# Shaping a minibinder for a PqqD family chaperone

The target is a lasso peptide biosynthesis PqqD family chaperone from Paenibacillus.

Target sequence: MAANTAITSTDKIIQAQGGLVTDMDGEKVMMSITNGKYYSLGEVGSRIWELAASPVSMEDIVSALLQEYEVDPAACRTEVAMFLEQLRREGLIHVAPAERL

Starting binder sequence: RFYPKDFPGARELYEKYKNSPPQGPSVGYSAESFRKNKKDVLEILKKYKNKPFPEIKKELLKRAKEKGTPLYLMVLKFLEEGKYEELLLVFEKN

Computed backbone of the complex, before any changes:
């Protein structure tokens, strides 16, 4: 279902394939074959992208960021959720329920 | 707001020296710049397909300066990584 269902903390996230990704000035930039756009992710966004190279939950992404950055945990969860939804909207990640849970 | 923990004093440094605060995750993008320049990029890729790399690099750098968009530098970066066919796919499909 392609409906706008919010990403839950246990959903699995993984990078979509088929786009071009490289590093410029230490940050990820991307081109989408499907969307006819190019993207830049910034420092923290690039780190999240790297974590999604293998299937990973939103809660594990947040946990990793809280270990690597000094940031308010509630703000981190909110901003990660918003960022992942933006990536899903652009087709740059795939989101699936954790083991059909 | 996302201050790296492995750099002691990072919060103080960012606040003290007029650097922008560390940003949270975000997506920057441009559909307009891509659409506006896609035919030009495609023509360059085809024109320089069998030419020495320095020639296409020089042309892409010239266009980056003329157009004021990061697009041509991104194309150059992907060409340096050997992604010619993938770039063709991007610009031919869109």
């Amino acid at each position: 279902m392609a409906a706008n269902t919010a990403i839950t903390s246990t959903d699995k996230i993984i990078q979509a394939q088929g786009g071009l990704v490289t590093d410029m000035d230490g940050e990820k930039v991307m081109m989408s074959i499907t969307n006819g756009k190019y993207y830049s992710l910034g420092e923290v966004g690039s780190r999240i992208w790297e974590l999604a190279a293998s299937p990973v939950s939103m809660e594990d992404i947040v946990s990793a960021l809280l270990q690597e950055y000094e940031v308010d945990p509630a703000a981190c969860r909110t901003e990660v959720a918003m960022f992942l939804e933006q990536l899903r909207r652009e087709g740059l990640i795939h989101v699936a329920p954790a083991e059909r849970l | 707001r996302f201050y790296p923990k492995d750099f002691p004093g990072a919060r103080e440094l960012y606040e003290k020296y007029k650097n922008s605060p560390p940003q949270g995750p975000s997506v920057g993008y441009s559909a307009e710049s891509f659409r506006k320049n896609k035919k030009d990029v495609l023509e360059i890729l085809k024109k320089y397909k069998n030419k020495p790399f320095p020639e296409i690099k020089k042309e892409l750098l010239k266009r980056a300066k003329e157009k004021g968009t990061p697009l041509y530098l991104m194309v150059l970066k992907f060409l340096e990584e050997g992604k010619y066919e993938e770039l063709l796919l991007v610009f031919e499909k869109n």

All structures and binding effects here are computed estimates that await experimental confirmation.

## The central loop and the helical face

Suppose the binder carried V27L and E85K. Would it be a poorer binder than the starting design? No, it is predicted to be a better one. In the binder's central loop, leucine keeps valine's contacts with target Y39, Q86 and L87, trades L41 and F83 for E90 and L92, and adds a backbone hydrogen bond to Q86. Its longer reach plausibly suits this largely hydrophobic patch, though E85K, which has no lasting target contact, may contribute. This mutant becomes the working design.

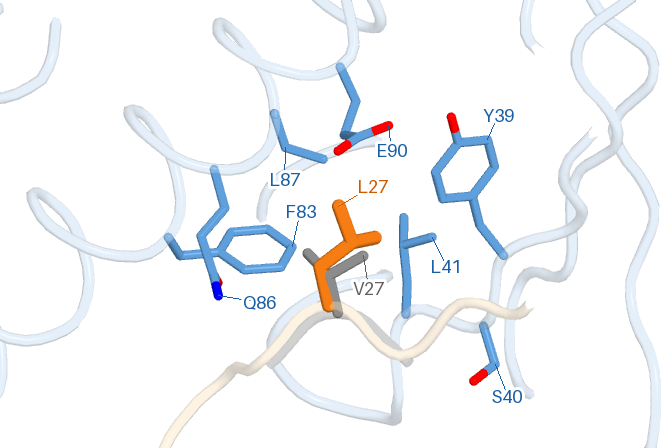
V27L beside target Y39, Q86, L87 and E90, with the old side chain gray, the new one orange and target residues blue. Each close-up shows one of several predicted models, with close polar atoms joined by dashes; the text counts only contacts that most of the models share.

Are F78M and V90A likely to hurt the interaction? Yes, predicted binding falls sharply, and both are dropped. Methionine still lies against target L20, V21, T22 and M31, and alanine against I33. With the partners unchanged, the loss may reflect poorer filling by a flexible chain and a lone methyl group.

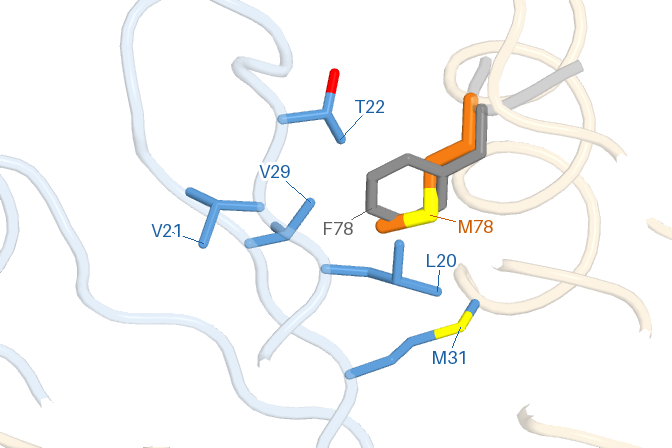
F78M beside target L20, V21, T22 and M31.

How would L71F and K77L change the interaction? They are predicted to weaken it greatly. In the working design, which stays, binder L71 rests on target Y38 and binder K77 on target T22. The mutant cannot be placed reliably on the target, so its contacts offer no explanation.

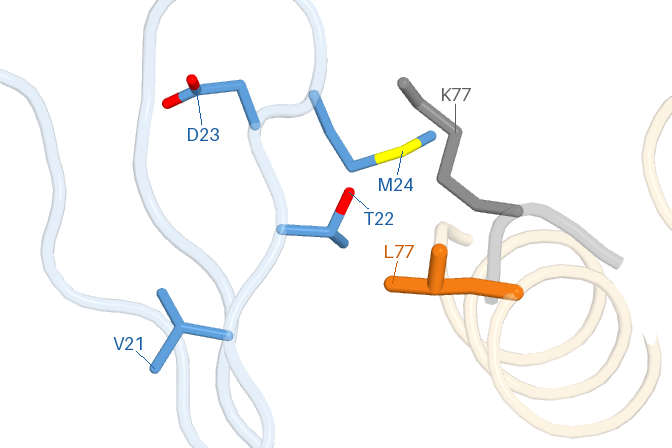
K77L with target V21, T22, D23 and M24.

## The N-terminal loop, the strand and their neighbours

Is it true that a mutant with K5E and F78R binds more poorly than the working design? Yes, far more poorly in the prediction. Binder K5 normally lies along target residues 66 to 70, including the acidic E68 and E70, while binder F78 covers a mostly nonpolar patch. Charge repulsion and a buried arginine are both plausible costs, but no dependable bound structure emerges to test either idea.

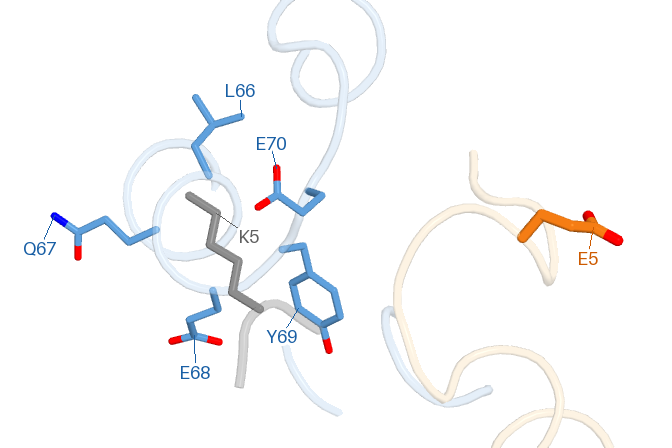
K5E, laid onto the earlier design's pose, beside target L66 through E70.

Would a mutant with K5Q and G28F be preferred over the working design? No, their predicted binding is about equal, and neither substitution is kept. Glutamine hydrogen bonds to the target backbone at L66, Q67 and Y69, suggesting that position 5 can do without a positive charge. Binder F28 preserves the strand's backbone pairing with target S40 and also leans against that residue.

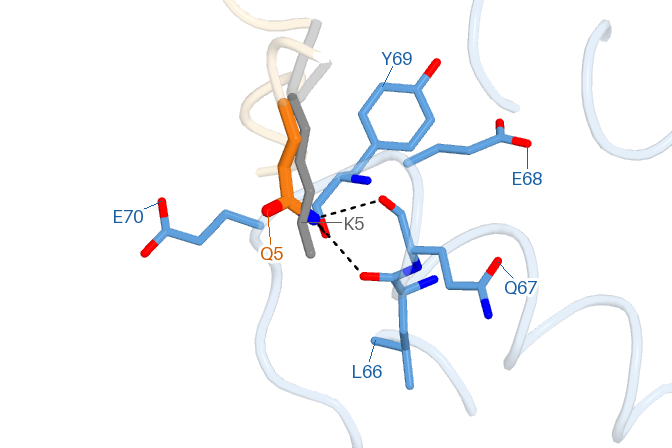
K5Q beside target L66, Q67, E68, Y69 and E70.

Suppose G24Y and S30Y were present. Would the binder become poorer? Yes, it is predicted to, and the pair is set aside. Like the glycine before it, binder Y24 only grazes target E79. Binder Y30 keeps the backbone pairing with target Y38, spreads onto Y39 and S40, and hydrogen bonds to S40. These added contacts do not explain the decline.

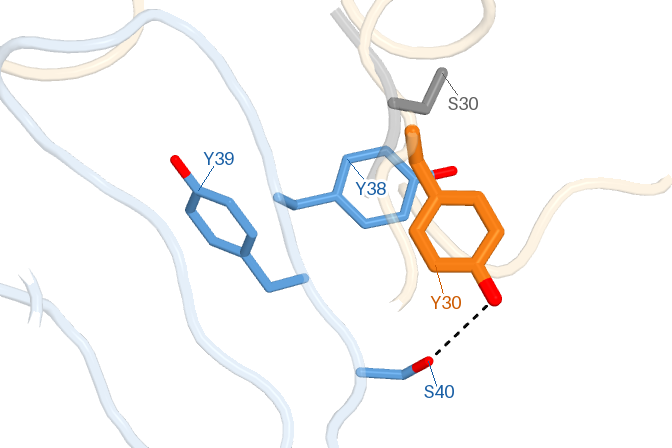
S30Y beside target Y38, Y39 and S40.

Should we expect G24R and V90F to hurt? Yes, computed binding is weaker. Arginine gains a salt bridge with target E79, and phenylalanine extends from target I33 onto M31, S32, G36 and K37. However, binder S30 loses its backbone bond and packing with target Y38, and binder A31 leaves target K37. The larger ring may be crowding the paired strands apart.

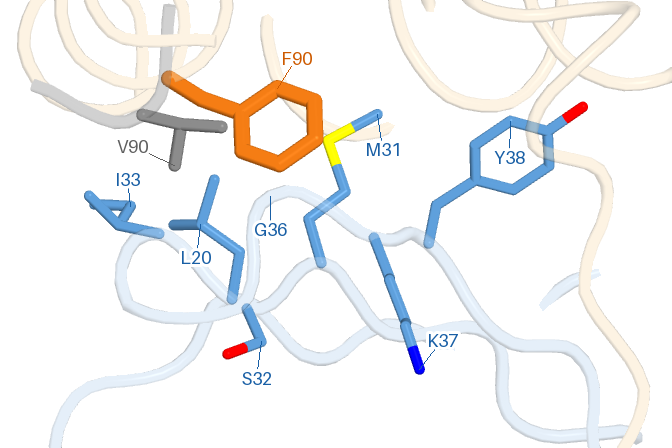
V90F among target M31, S32, I33, G36 and K37.

How would F2W and S26G affect the interaction? The prediction shows little change, so the working design stands. Tryptophan retains phenylalanine's contacts with target V44, Y69, V71 and C76, adds L65 and E79, and hydrogen bonds to E79. Binder position 26 only skims the target as either serine or glycine. The extra contacts may be worth little, or a more flexible loop may offset them.

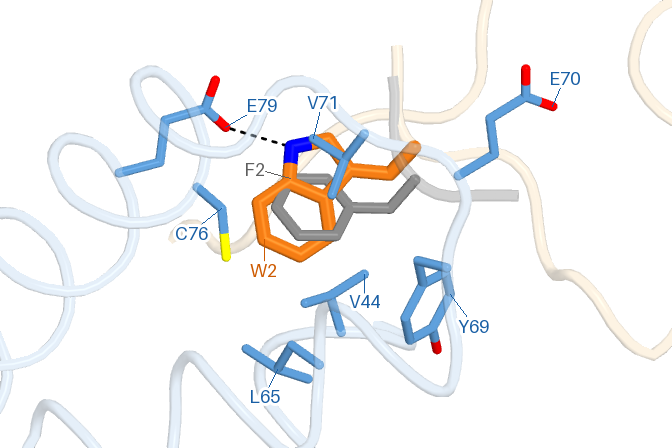
F2W among target V44, L65, Y69, V71, C76 and E79.

A colleague thinks P4K with V75Y weakens binding. Is that so? The prediction agrees, and neither is kept. Lysine stays on target Y69 and forms a salt bridge with E43, while tyrosine presses on target M31, which valine hardly reached. But the binder shifts, pulling its P25 off target V44, I48 and E79. That displacement may outweigh the local gains.

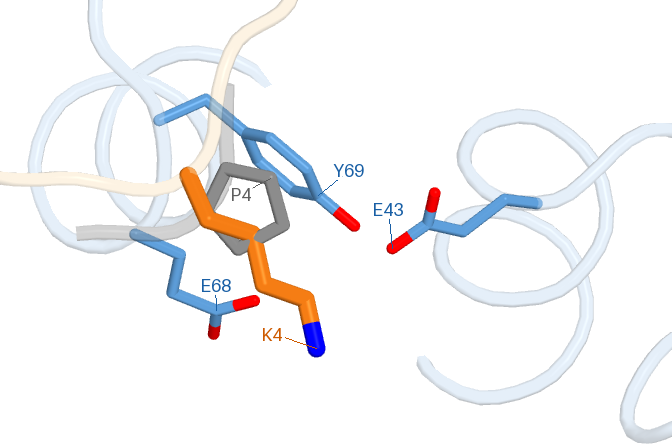
P4K beside target E43, E68 and Y69.

## Around target Y38

Would a mutant with G28L and L71R be the better choice for engaging the target? No, the working design is predicted to bind far better. Binder L28 maintains the backbone bond to target S40, but arginine gives up most of L71's contact with target Y38, and binder S33 and T69 lose their hydrogen bonds to that tyrosine. Since a bulky residue at 28 was tolerated earlier, L71R is the likelier cause.

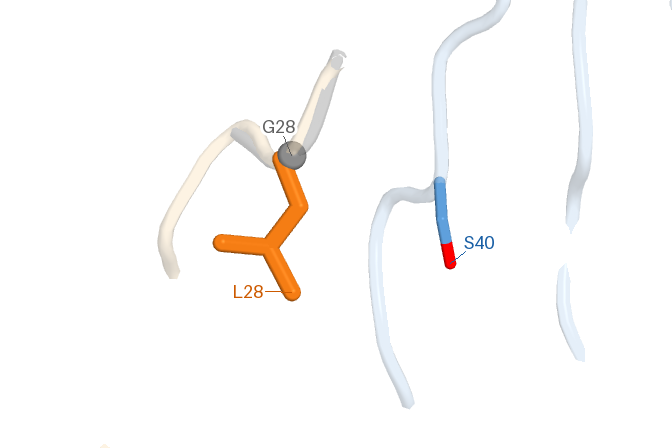
G28L beside target S40.

Suppose we pair F2W with S33D. Would we have a poorer binder? No, a better one by prediction, and it becomes the working design. Tryptophan again adds packing against target L65 and E79 and a hydrogen bond to E79. Aspartate, like serine, touches and hydrogen bonds to target Y38, and its carboxylate may be a stronger acceptor for the tyrosine hydroxyl. F2W brought no gain alongside S26G, but neither substitution is tested alone, so the credit belongs to the pair.

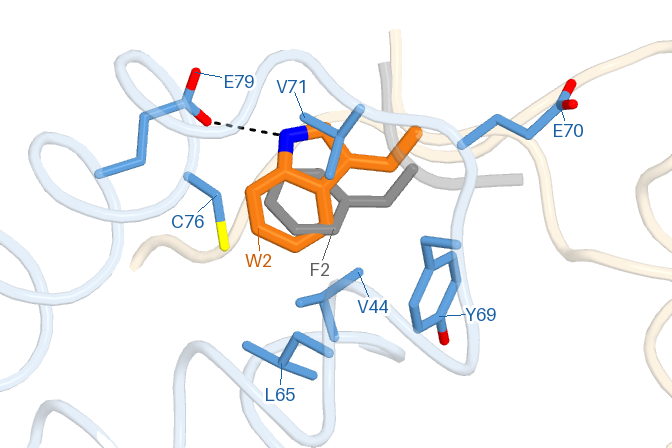
F2W with target V44, L65, Y69, V71, C76 and E79.

Is D33P with L73M likely to harm the interaction? Yes, the predicted harm is large. Proline still touches target Y38 but cannot supply aspartate's hydrogen bond, and it may distort its helix, since neighbouring binder F34 loses target K37. Binder position 73 remains at the fringe of target M24. The working design keeps D33 and L73.

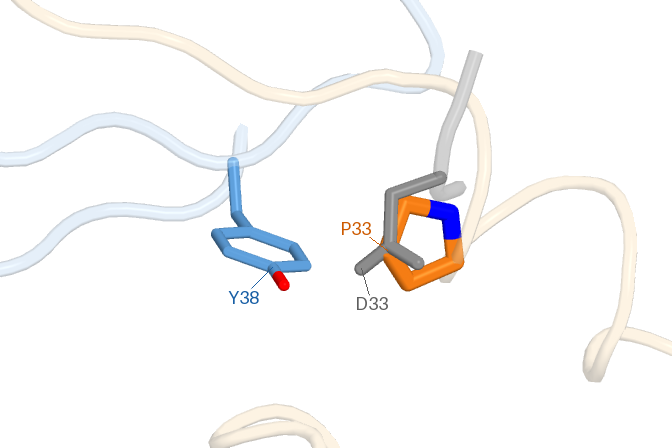
D33P beside target Y38.

What would S26K and P70G do to the interaction? They are expected to weaken it, and both are discarded. Lysine, like serine, only brushes target S40, L41, F83 and Q86. Glycine loses most of proline's contact with target Y38 and may also loosen the start of its helix.

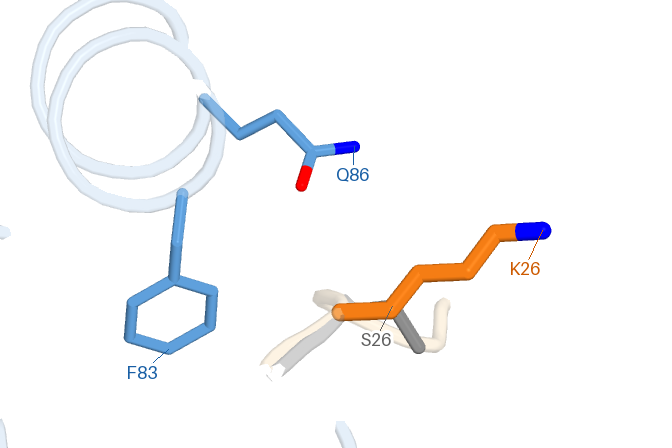
S26K near target F83 and Q86.

## The patches at target F83 and L20

Is it true that L27S with F78L binds more poorly than the working design? Yes, by a wide predicted margin. Small, polar serine gives up leucine's packing against target Y39, F83, Q86, L87 and L92. Binder L78 holds on to target L20, T22 and M31 but loses V21. Two hydrophobic contacts shrink at once, and either could account for the loss.

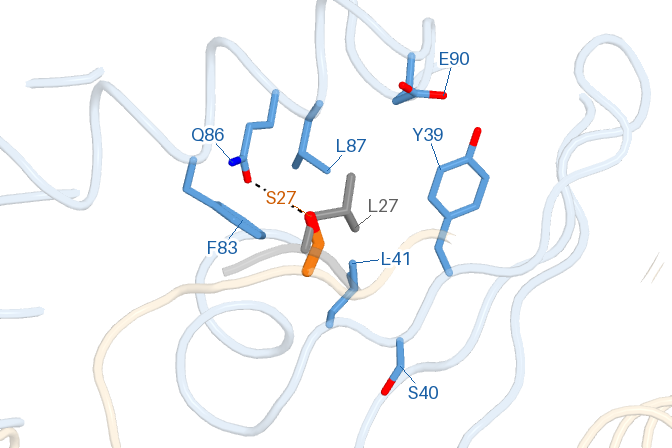
L27S among target Y39, L41, F83, Q86 and L87.

Would F78N with V90I be preferred instead? No, the prediction strongly favors the working design. Asparagine touches target L20 and hydrogen bonds to T22, but abandons V21 and M31, while binder E81 loses its own bond to target T22. Isoleucine reaches beyond target I33 to L20 and M31, which apparently cannot make up for the missing ring.

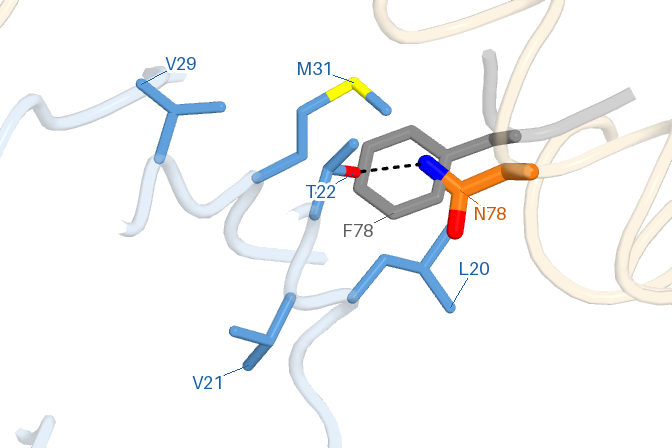
F78N beside target L20, V21, T22 and M31.

Suppose the substitutions were G28W and F78V. Would binding be poorer? Yes, far poorer as modelled, so the working design stays. Binder W28 keeps the backbone bond to target S40 and adds no contact. Valine reaches target L20 and T22 but not V21 or M31. Every replacement of binder F78 has accompanied a large loss, which suggests the ring matters, although each came with a second substitution.

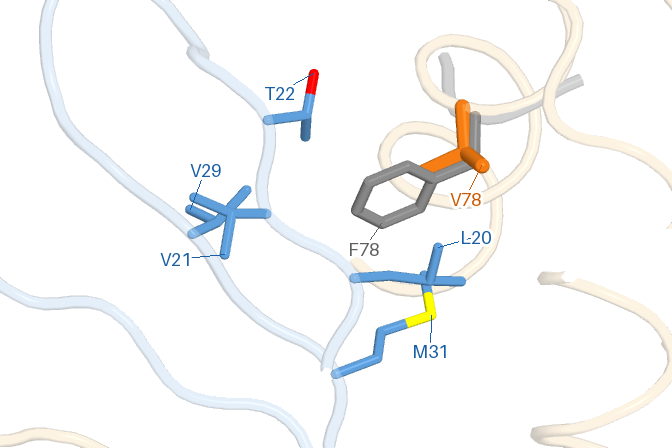
F78V with target L20, V21, T22 and M31.

## The target's hairpin and strand edge

Are F7L and P70R likely to hurt the interaction? No, they are predicted to help, and both enter the working design. Arginine exchanges proline's contact with target Y38 for salt bridges to target D25 and E27. Leucine lets go of target E68, while binder Y14 settles against target E70 and V71. Charge pairing is the most apparent benefit, and one that glycine at binder position 70 could not offer, though F7L may contribute too.

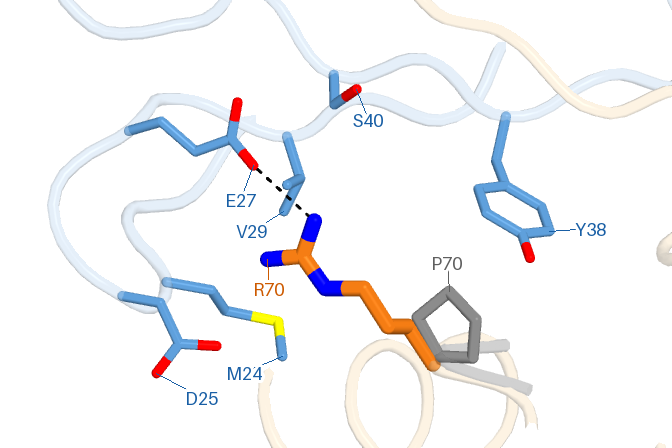
P70R near target D25, E27 and Y38.

How would S30G and L89Q change the interaction? They would weaken it, according to the prediction, and neither is kept. Glycine preserves the backbone bond to target Y38 but loses serine's packing there, and may make the strand less stable. Binder position 89 scarcely meets target I33 with either side chain. Farther away, binder Y14 loses its contacts with target E70 and V71.

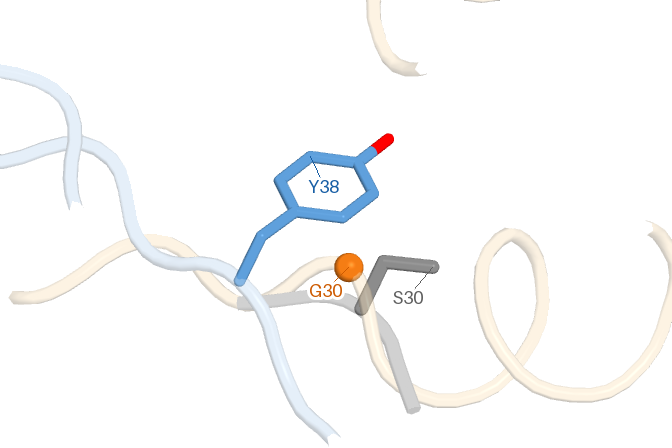
S30G beside target Y38.

## The whole interface

The best design carries F2W, F7L, V27L, S33D, P70R and E85K, and is predicted to bind far better than the starting design.

Final binder sequence: RWYPKDLPGARELYEKYKNSPPQGPSLGYSAEDFRKNKKDVLEILKKYKNKPFPEIKKELLKRAKEKGTRLYLMVLKFLEEGKYKELLLVFEKN

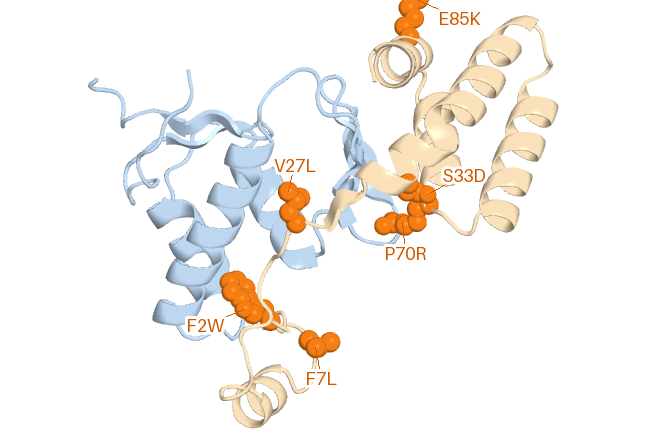
The final complex, with the target pale blue, the binder pale orange and side chains that differ from the start as orange spheres.

What does this target want from a binder? The predictions favor three hydrophobic anchors: phenylalanine at binder 78 over target L20, V21 and M31, leucine at 27 against target Y39, F83 and L87, and an aromatic ring at 2 among target V44, Y69 and V71. They also favor a strand that pairs with target S40 and Y38 through the backbone of binder 28 and 30, with serine at 30. Around target Y38, the preferred binder residues are leucine at 71 and hydrogen-bonding side chains such as D33 and T69. Nearby, arginine at binder 70 complements target D25 and E27.

Because substitutions came in pairs, the warnings are inferences. The predictions disfavor replacing binder F78 or L71, a small polar residue at 27, proline at 33, glycine at 30 or 70, and large side chains at 24. Extra bulk also looks unhelpful when it dislodges the strand or the central loop, even if it makes new contacts of its own.